Mutating a minibinder against a DUF3303 protein

The target is a DUF3303 domain-containing protein from Alphaproteobacteria, possibly just one domain of it, and the binder is a 70-residue minibinder.

Target sequence: MRMMMRFSIPVERGNEAFEDGTLGQVIQTVITETKAEAAYFMLEGGERTGYIFFDLEDVALLPKWNEIMFAALDAAIDVVPALTFDDLKRGLSS

Starting binder: GFPESLTEEELNEIAEKYKGKELSGEELATIIQYAFPFLDNEGESAAVEILFTWDEDGNLYIEMSIIDLN

Predicted complex (target, then binder):
Amino acid sequence: MRMMMRFSIPVERGNEAFEDGTLGQVIQTVITETKAEAAYFMLEGGERTGYIFFDLEDVALLPKWNEIMFAALDAAIDVVPALTFDDLKRGLSS
Amino acid sequence: GFPESLTEEELNEIAEKYKGKELSGEELATIIQYAFPFLDNEGESAAVEILFTWDEDGNLYIEMSIIDLN
């Protein structure tokens, strides 16, 4: 199932993680383990924010990736299904 | 202190440098470290888009671009 993970990192923790190099390393680990197809990096509400799109084969993997982001970056996380345009067309054509 | 996010010009240089090249995890971590742009060249909000291609051997290739959010 195609998923979108949105994460946001508190300013203070994000600054600490940038300074010691964990910001890029932690996010890279999640991208590599999910075999993400795309990621988007921006600022939202003044916080470092990312969107990661990946195919989830086993829902039991989510706690692992969520805990990585929670523990290392104090991240707030949302994970939701993401439809492609083809998924939408198939859903509306049934 | 530390550098802020990358400028649009710096990001485009990185995108060209890694175009068609296999990327290590360490190189990807370095790119992400600086991927949270504050503003584009016109002072508007922007995002860094990275598209990933994973080959059958697990090698990683990327394409990067800037996306306006206004």

The target's site combines a helical surface, including F18, G24, Q28 and I31, with a strand edge running through E37, A39 and F41. The starting binder lays its second helix across the site and pairs its first strand with that edge through backbone hydrogen bonds. All structures and outcomes here are computed rather than measured, so real binding may differ.

Each trial mutates the best binder design so far and is judged against it.

1. Does A46→Y reduce how well the binder holds the target? Result: No, the predicted hold is about the same. Position 46, on the binder's first strand, only grazes target F41 and M42, whether it holds alanine or tyrosine. The added ring finds no firmer contact, and alanine stays.

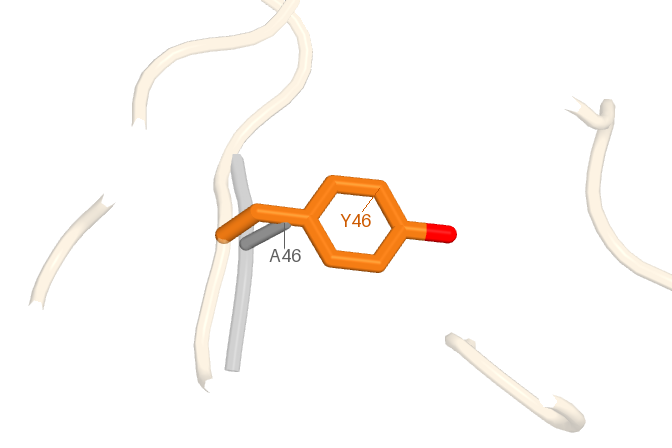
A46→Y, with the old side chain gray and the new one orange; target residues are blue in close-ups, but none is near enough to draw here. Throughout, dashed lines are the polar contacts of just the one model drawn; the discussion ignores those that don't recur across predictions.

2. Which way does F2→E shift affinity? Result: Neither way; predicted affinity is essentially unchanged. This binder loop residue has no lasting contact with the target before or after, which may be why trading an aromatic ring for a negative charge matters little. F2 is kept.

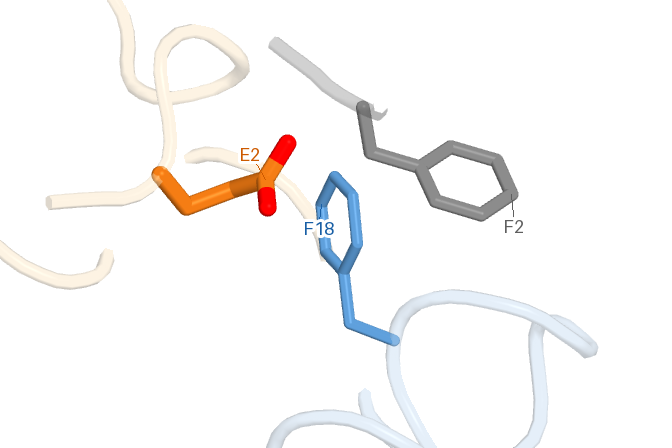
F2→E with target F18, the old binder overlaid on the new pose.

3. Is K21→Q an improvement on the best design so far? Result: Yes, a predicted improvement. Neither lysine nor glutamine in this binder loop makes a persistent target contact, but the modelled interface shifts elsewhere. Binder P37 now meets target F18, and binder L39 settles against target F41 and M42. Meanwhile, binder A29, A35 and F36 lose touch with target G24, F41 and F7, respectively. The benefit seems indirect, and the contacts do not show how removing the charge produces it. Q21 is carried forward.

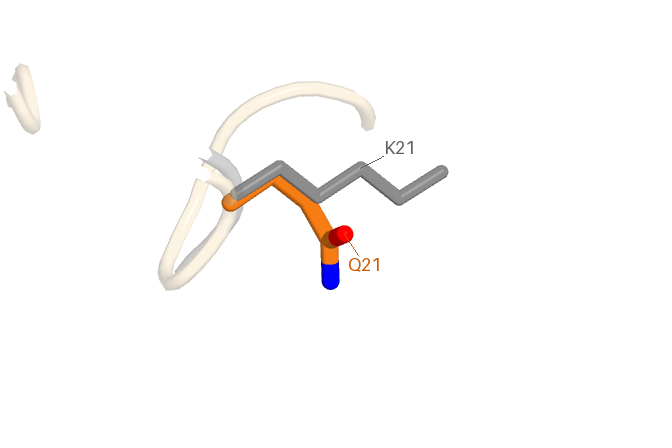
K21→Q, with no target residue near enough to draw.

4. Does F52→R loosen the binder's hold? Result: Yes, the predicted hold is far weaker. On the first strand, phenylalanine nestles against target I31, A36, E37, A38 and A39. Arginine keeps the backbone pairing with target E37, touches I31 and hydrogen-bonds to its backbone, but gives up the other packing. Nearby, binder W54 loses its contacts with target I31, T32 and A36. New contacts from binder F36, L51 and I67 do not compensate. This patch probably suits a nonpolar ring much better than a charge that is costly to bury. F52 stays.

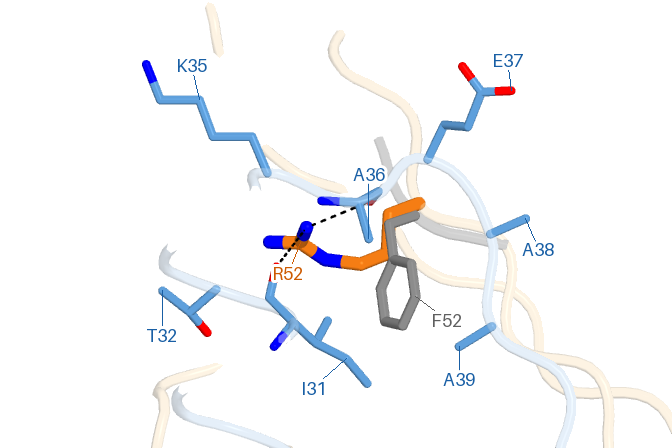
F52→R among target I31, T32 and K35 through A39.

5. In which direction does F36→W move affinity? Result: Downward; affinity is predicted to drop. From the second helix, phenylalanine rests against target L23, F41 and R48. Tryptophan keeps these and also reaches target F7, I27 and T49. However, binder P37 leaves target F18 and binder L39 leaves target F41 and M42, while binder L69 picks up M42. The larger ring may fit only at its neighbours' expense, so touching more residues need not help. The mutation is dropped.

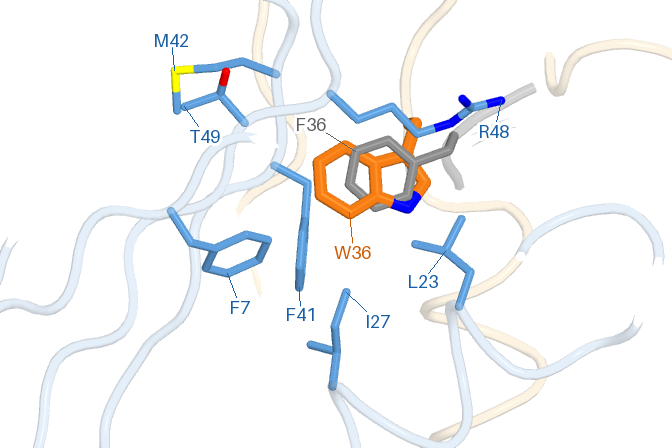
F36→W among target F7, L23, I27, F41, M42, R48 and T49.

6. Does I50→T improve on the best design so far? Result: No, a predicted step backward. Threonine preserves this strand position's backbone hydrogen bond to target A39 but loses isoleucine's contact with target F41. Binder P37 and L39 also lose their packing, although binder L28, A29 and A35 gain some. A smaller, more polar side chain is probably a poorer partner for the target's aromatic ring. I50 remains.

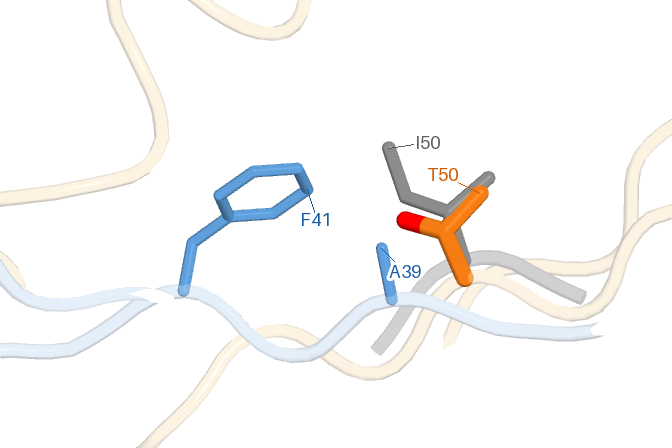
I50→T beside target A39 and F41.

7. Does F36→R weaken the grip on the target? Result: Yes, the modelled grip is weaker. Arginine still reaches from the helix to target L23 and R48, but it loses target F41 and brings its positive charge close to that of R48. Binder P37 also parts from target F18, and the binder's E44 from the target's L43 and E44, while binder L69 gains target M42. Repulsion and lost aromatic packing are plausible causes. F36 is retained.

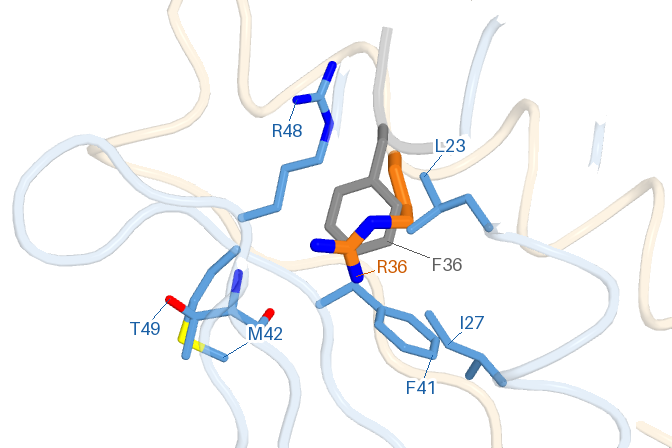
F36→R with target L23, I27, F41, M42, R48 and T49.

8. Which way does E49→N push affinity? Result: Downward; computed affinity falls. Glutamate on the first strand both lies against target Y40 and hydrogen-bonds to it. The shorter asparagine still touches the ring but bonds to the backbone of target A39 instead, and binder I67 gains contact with Y40. Shorter reach may be a drawback, though these contacts do not settle the cause. E49 stays.

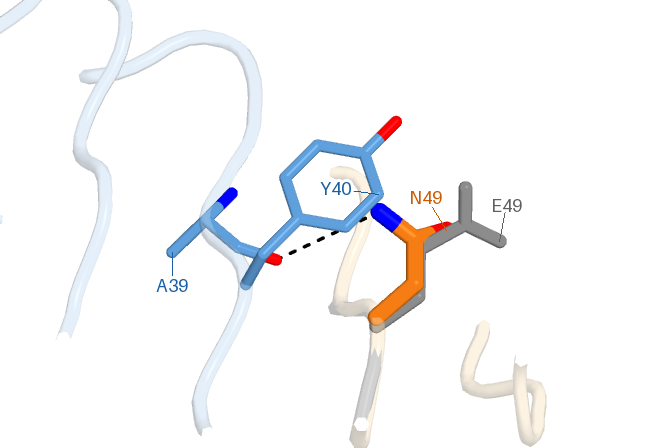
E49→N beside target A39 and Y40.

9. Is the Q33→L variant a step forward? Result: No, it is predicted to be roughly equal. Glutamine on the second helix hydrogen-bonds to the target backbone at F18 and G24. Leucine cannot, but it keeps the packing against target F18 and G21 and adds L23. Elsewhere, binder A29 regains target G24 and binder Y34 loses target F18. Nonpolar contact may offset the missing bonds. Q33 is kept.

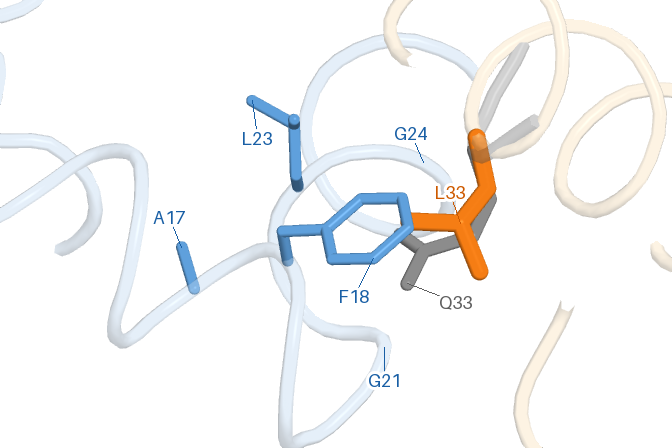
Q33→L among target A17, F18, G21, L23 and G24.

10. Does P37→I reduce the binder's hold? Result: No, the predicted hold becomes firmer. Both residues lean on target F18 from the second helix. With isoleucine, binder F2 also reaches F18 as binder Y34 lets go, and binder L28 and A29 gain target I31 and G24, respectively. Proline constrains the backbone and lacks the amide hydrogen that helices use for bonding, so isoleucine may seat the helix better while offering more nonpolar surface. I37 is carried forward alongside Q21.

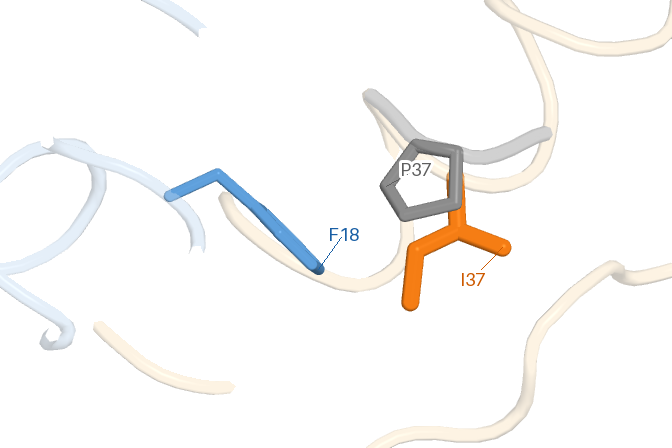
P37→I beside target F18.

11. Does Q33→R send affinity up or down? Result: Neither; expected affinity is about the same. Arginine keeps this helix position's packing and backbone hydrogen bond with target F18, and swaps target G24 for a bond to the backbone of target E19. Binder F2 slips off F18. One long hydrogen-bond donor appears to substitute for another, and Q33 stays.

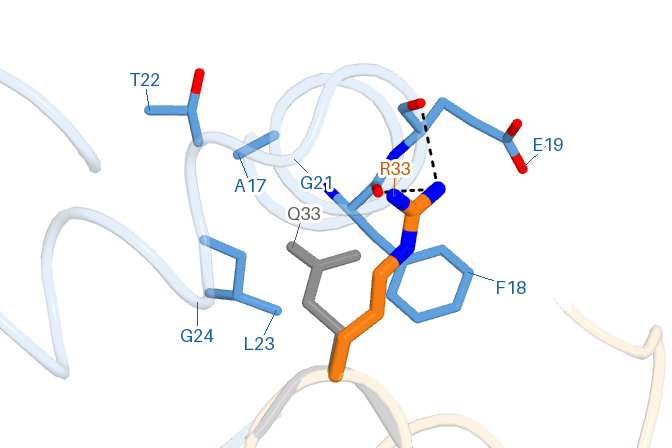
Q33→R with target A17 through E19 and G21 through G24.

12. Is A46→Y an improvement now that Q21 and I37 are in place? Result: No, the prediction is again roughly equal. Alanine skims target M42, and tyrosine skims target F41 and M42. This strand position still seems too peripheral for a large ring to matter, so A46 remains.

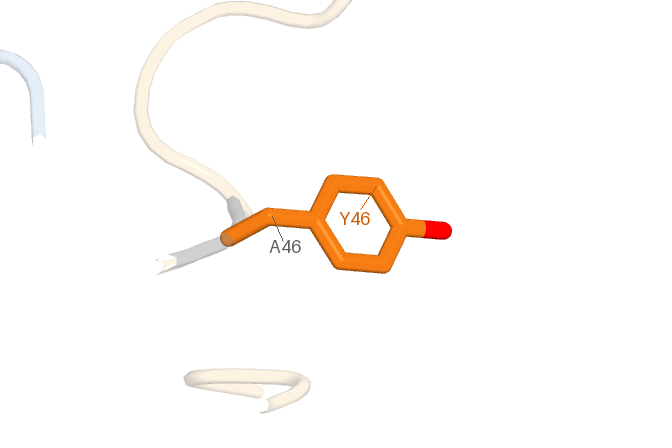
A46→Y, with no target residue close enough to show.

13. Does D40→I loosen the grip? Result: No, the predicted grip is largely unaffected. Aspartate on the second helix forms a salt bridge with target R48, whereas isoleucine rests against target L43. Exposed salt bridges compete with water and often contribute only modestly, so a nonpolar contact may be a fair exchange. D40 is kept.

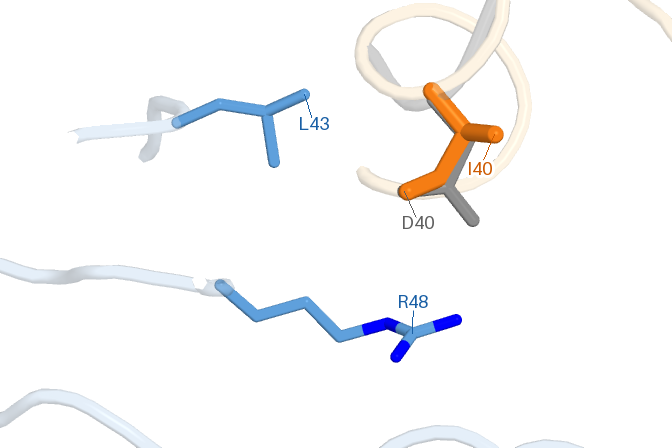
D40→I with target L43 and R48.

14. In which direction does L6→M shift affinity? Result: Neither; modelled affinity stays about level. Both side chains are nonpolar, and neither consistently reaches the target from this binder loop. Binder F2 loses target F18 at no evident cost, suggesting that this contact is dispensable. L6 stays.

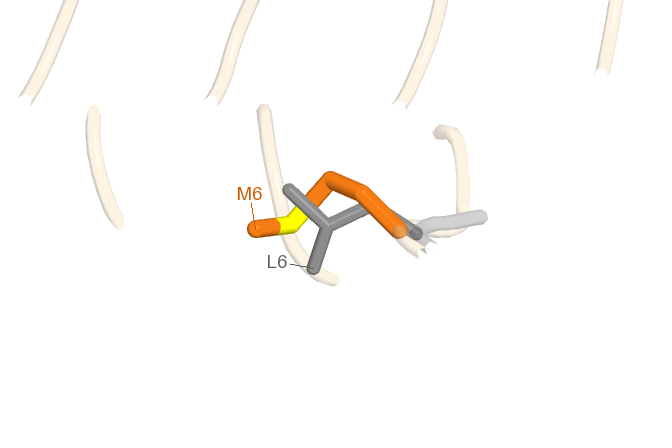
L6→M, with no target residue near enough to draw.

15. Does E49→K beat the best design so far? Result: No, the two are predicted to be roughly equal. Lysine reverses the charge at this strand position and loses the hydrogen bond to target Y40, yet still lies against the ring. Neither the negative charge nor that bond appears essential, so their loss alone is unlikely to explain the asparagine result. E49 is retained.

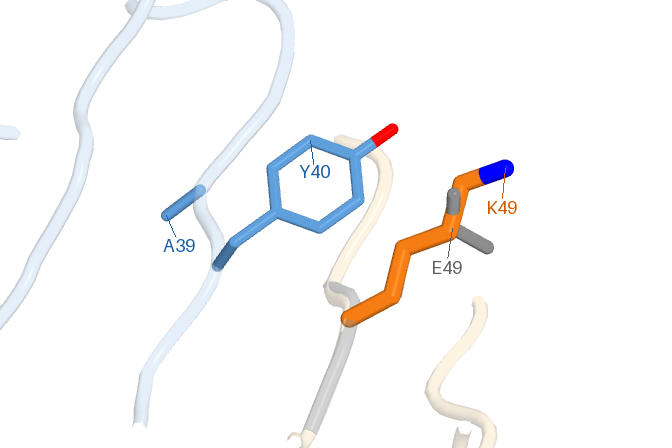
E49→K beside target A39 and Y40.

16. Does E49→F weaken the binder's hold? Result: No, the computed hold is much the same. Phenylalanine also forfeits the hydrogen bond, while keeping contact with target Y40 and adding target A38. An aromatic ring seems to cover this surface about as usefully as a long charged side chain. The mutation is not kept.

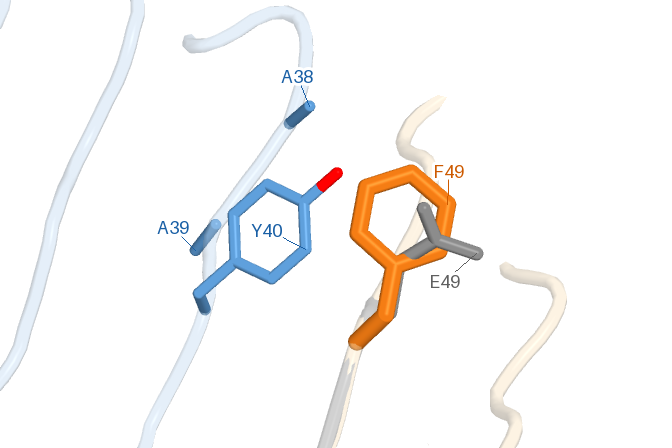
E49→F beside target A38, A39 and Y40.

17. Which way does E49→W move affinity? Result: Neither way; predicted affinity holds steady. Like glutamate, tryptophan both touches and hydrogen-bonds to target Y40. The residues tolerated here differ widely in chemistry, but all reach farther than asparagine, which hints that length matters more than charge. E49 stays.

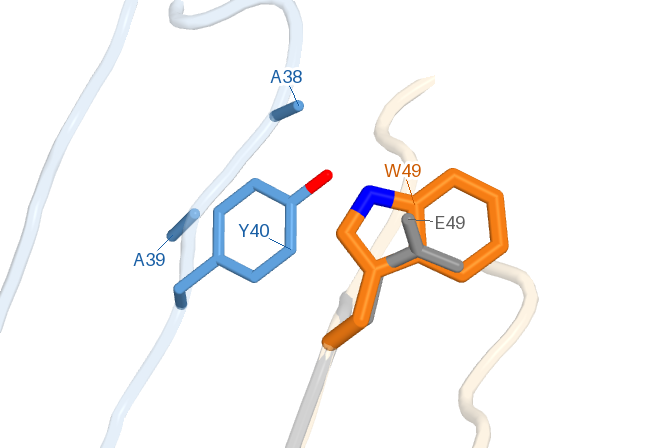
E49→W beside target A38, A39 and Y40.

18. Is L51→V an improvement on the best design so far? Result: No, it is modelled as roughly equal. Leucine on the first strand only brushes target E37, A38 and Y40, and the smaller valine brushes just E37 and A38. There was apparently little packing to lose. L51 is kept.

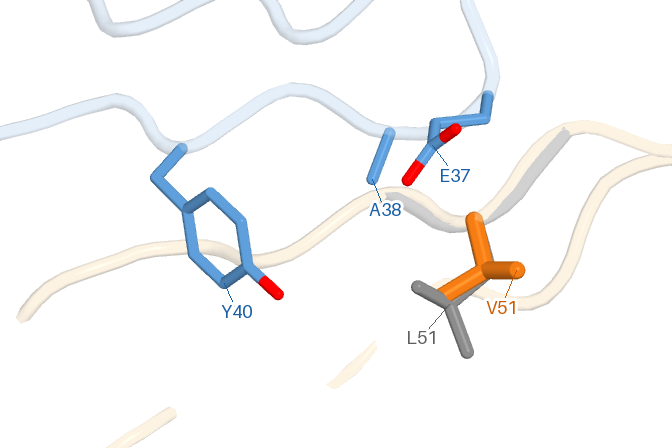
L51→V with target E37, A38 and Y40.

The best design overall is K21→Q + P37→I. It is predicted to be far better than the start, and its interface is modelled with confidence.

Final binder: GFPESLTEEELNEIAEKYKGQELSGEELATIIQYAFIFLDNEGESAAVEILFTWDEDGNLYIEMSIIDLN

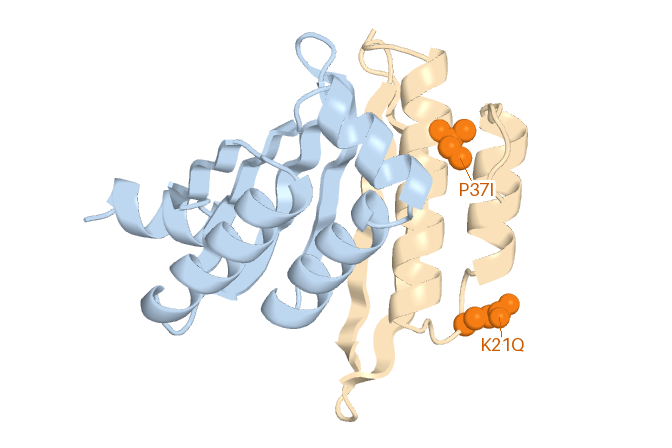
The final complex, with the target pale blue, the binder pale orange and the side chains that differ from the start as orange spheres.

So what does this target want? The predictions favor a binder strand whose V48, I50 and F52 pair with the backbone of target F41, A39 and E37. Along that strand, they favor a bulky nonpolar residue at 50 against target F41, and phenylalanine at 52, joining binder W54 around target I31. Binder position 49 accepts long or aromatic side chains over target Y40.

On the binder's second helix, the predictions favor phenylalanine at 36 against target L23, F41 and R48, and isoleucine over proline at 37 beside target F18. Binder positions 33 and 40 tolerate either polar or nonpolar contacts. Away from the interface, glutamine is preferred to lysine at binder position 21, for reasons the contacts leave open.

The binder changes to avoid, by these predictions, are arginine at 52 above all, then arginine or the larger tryptophan at 36, threonine at 50 and asparagine at 49.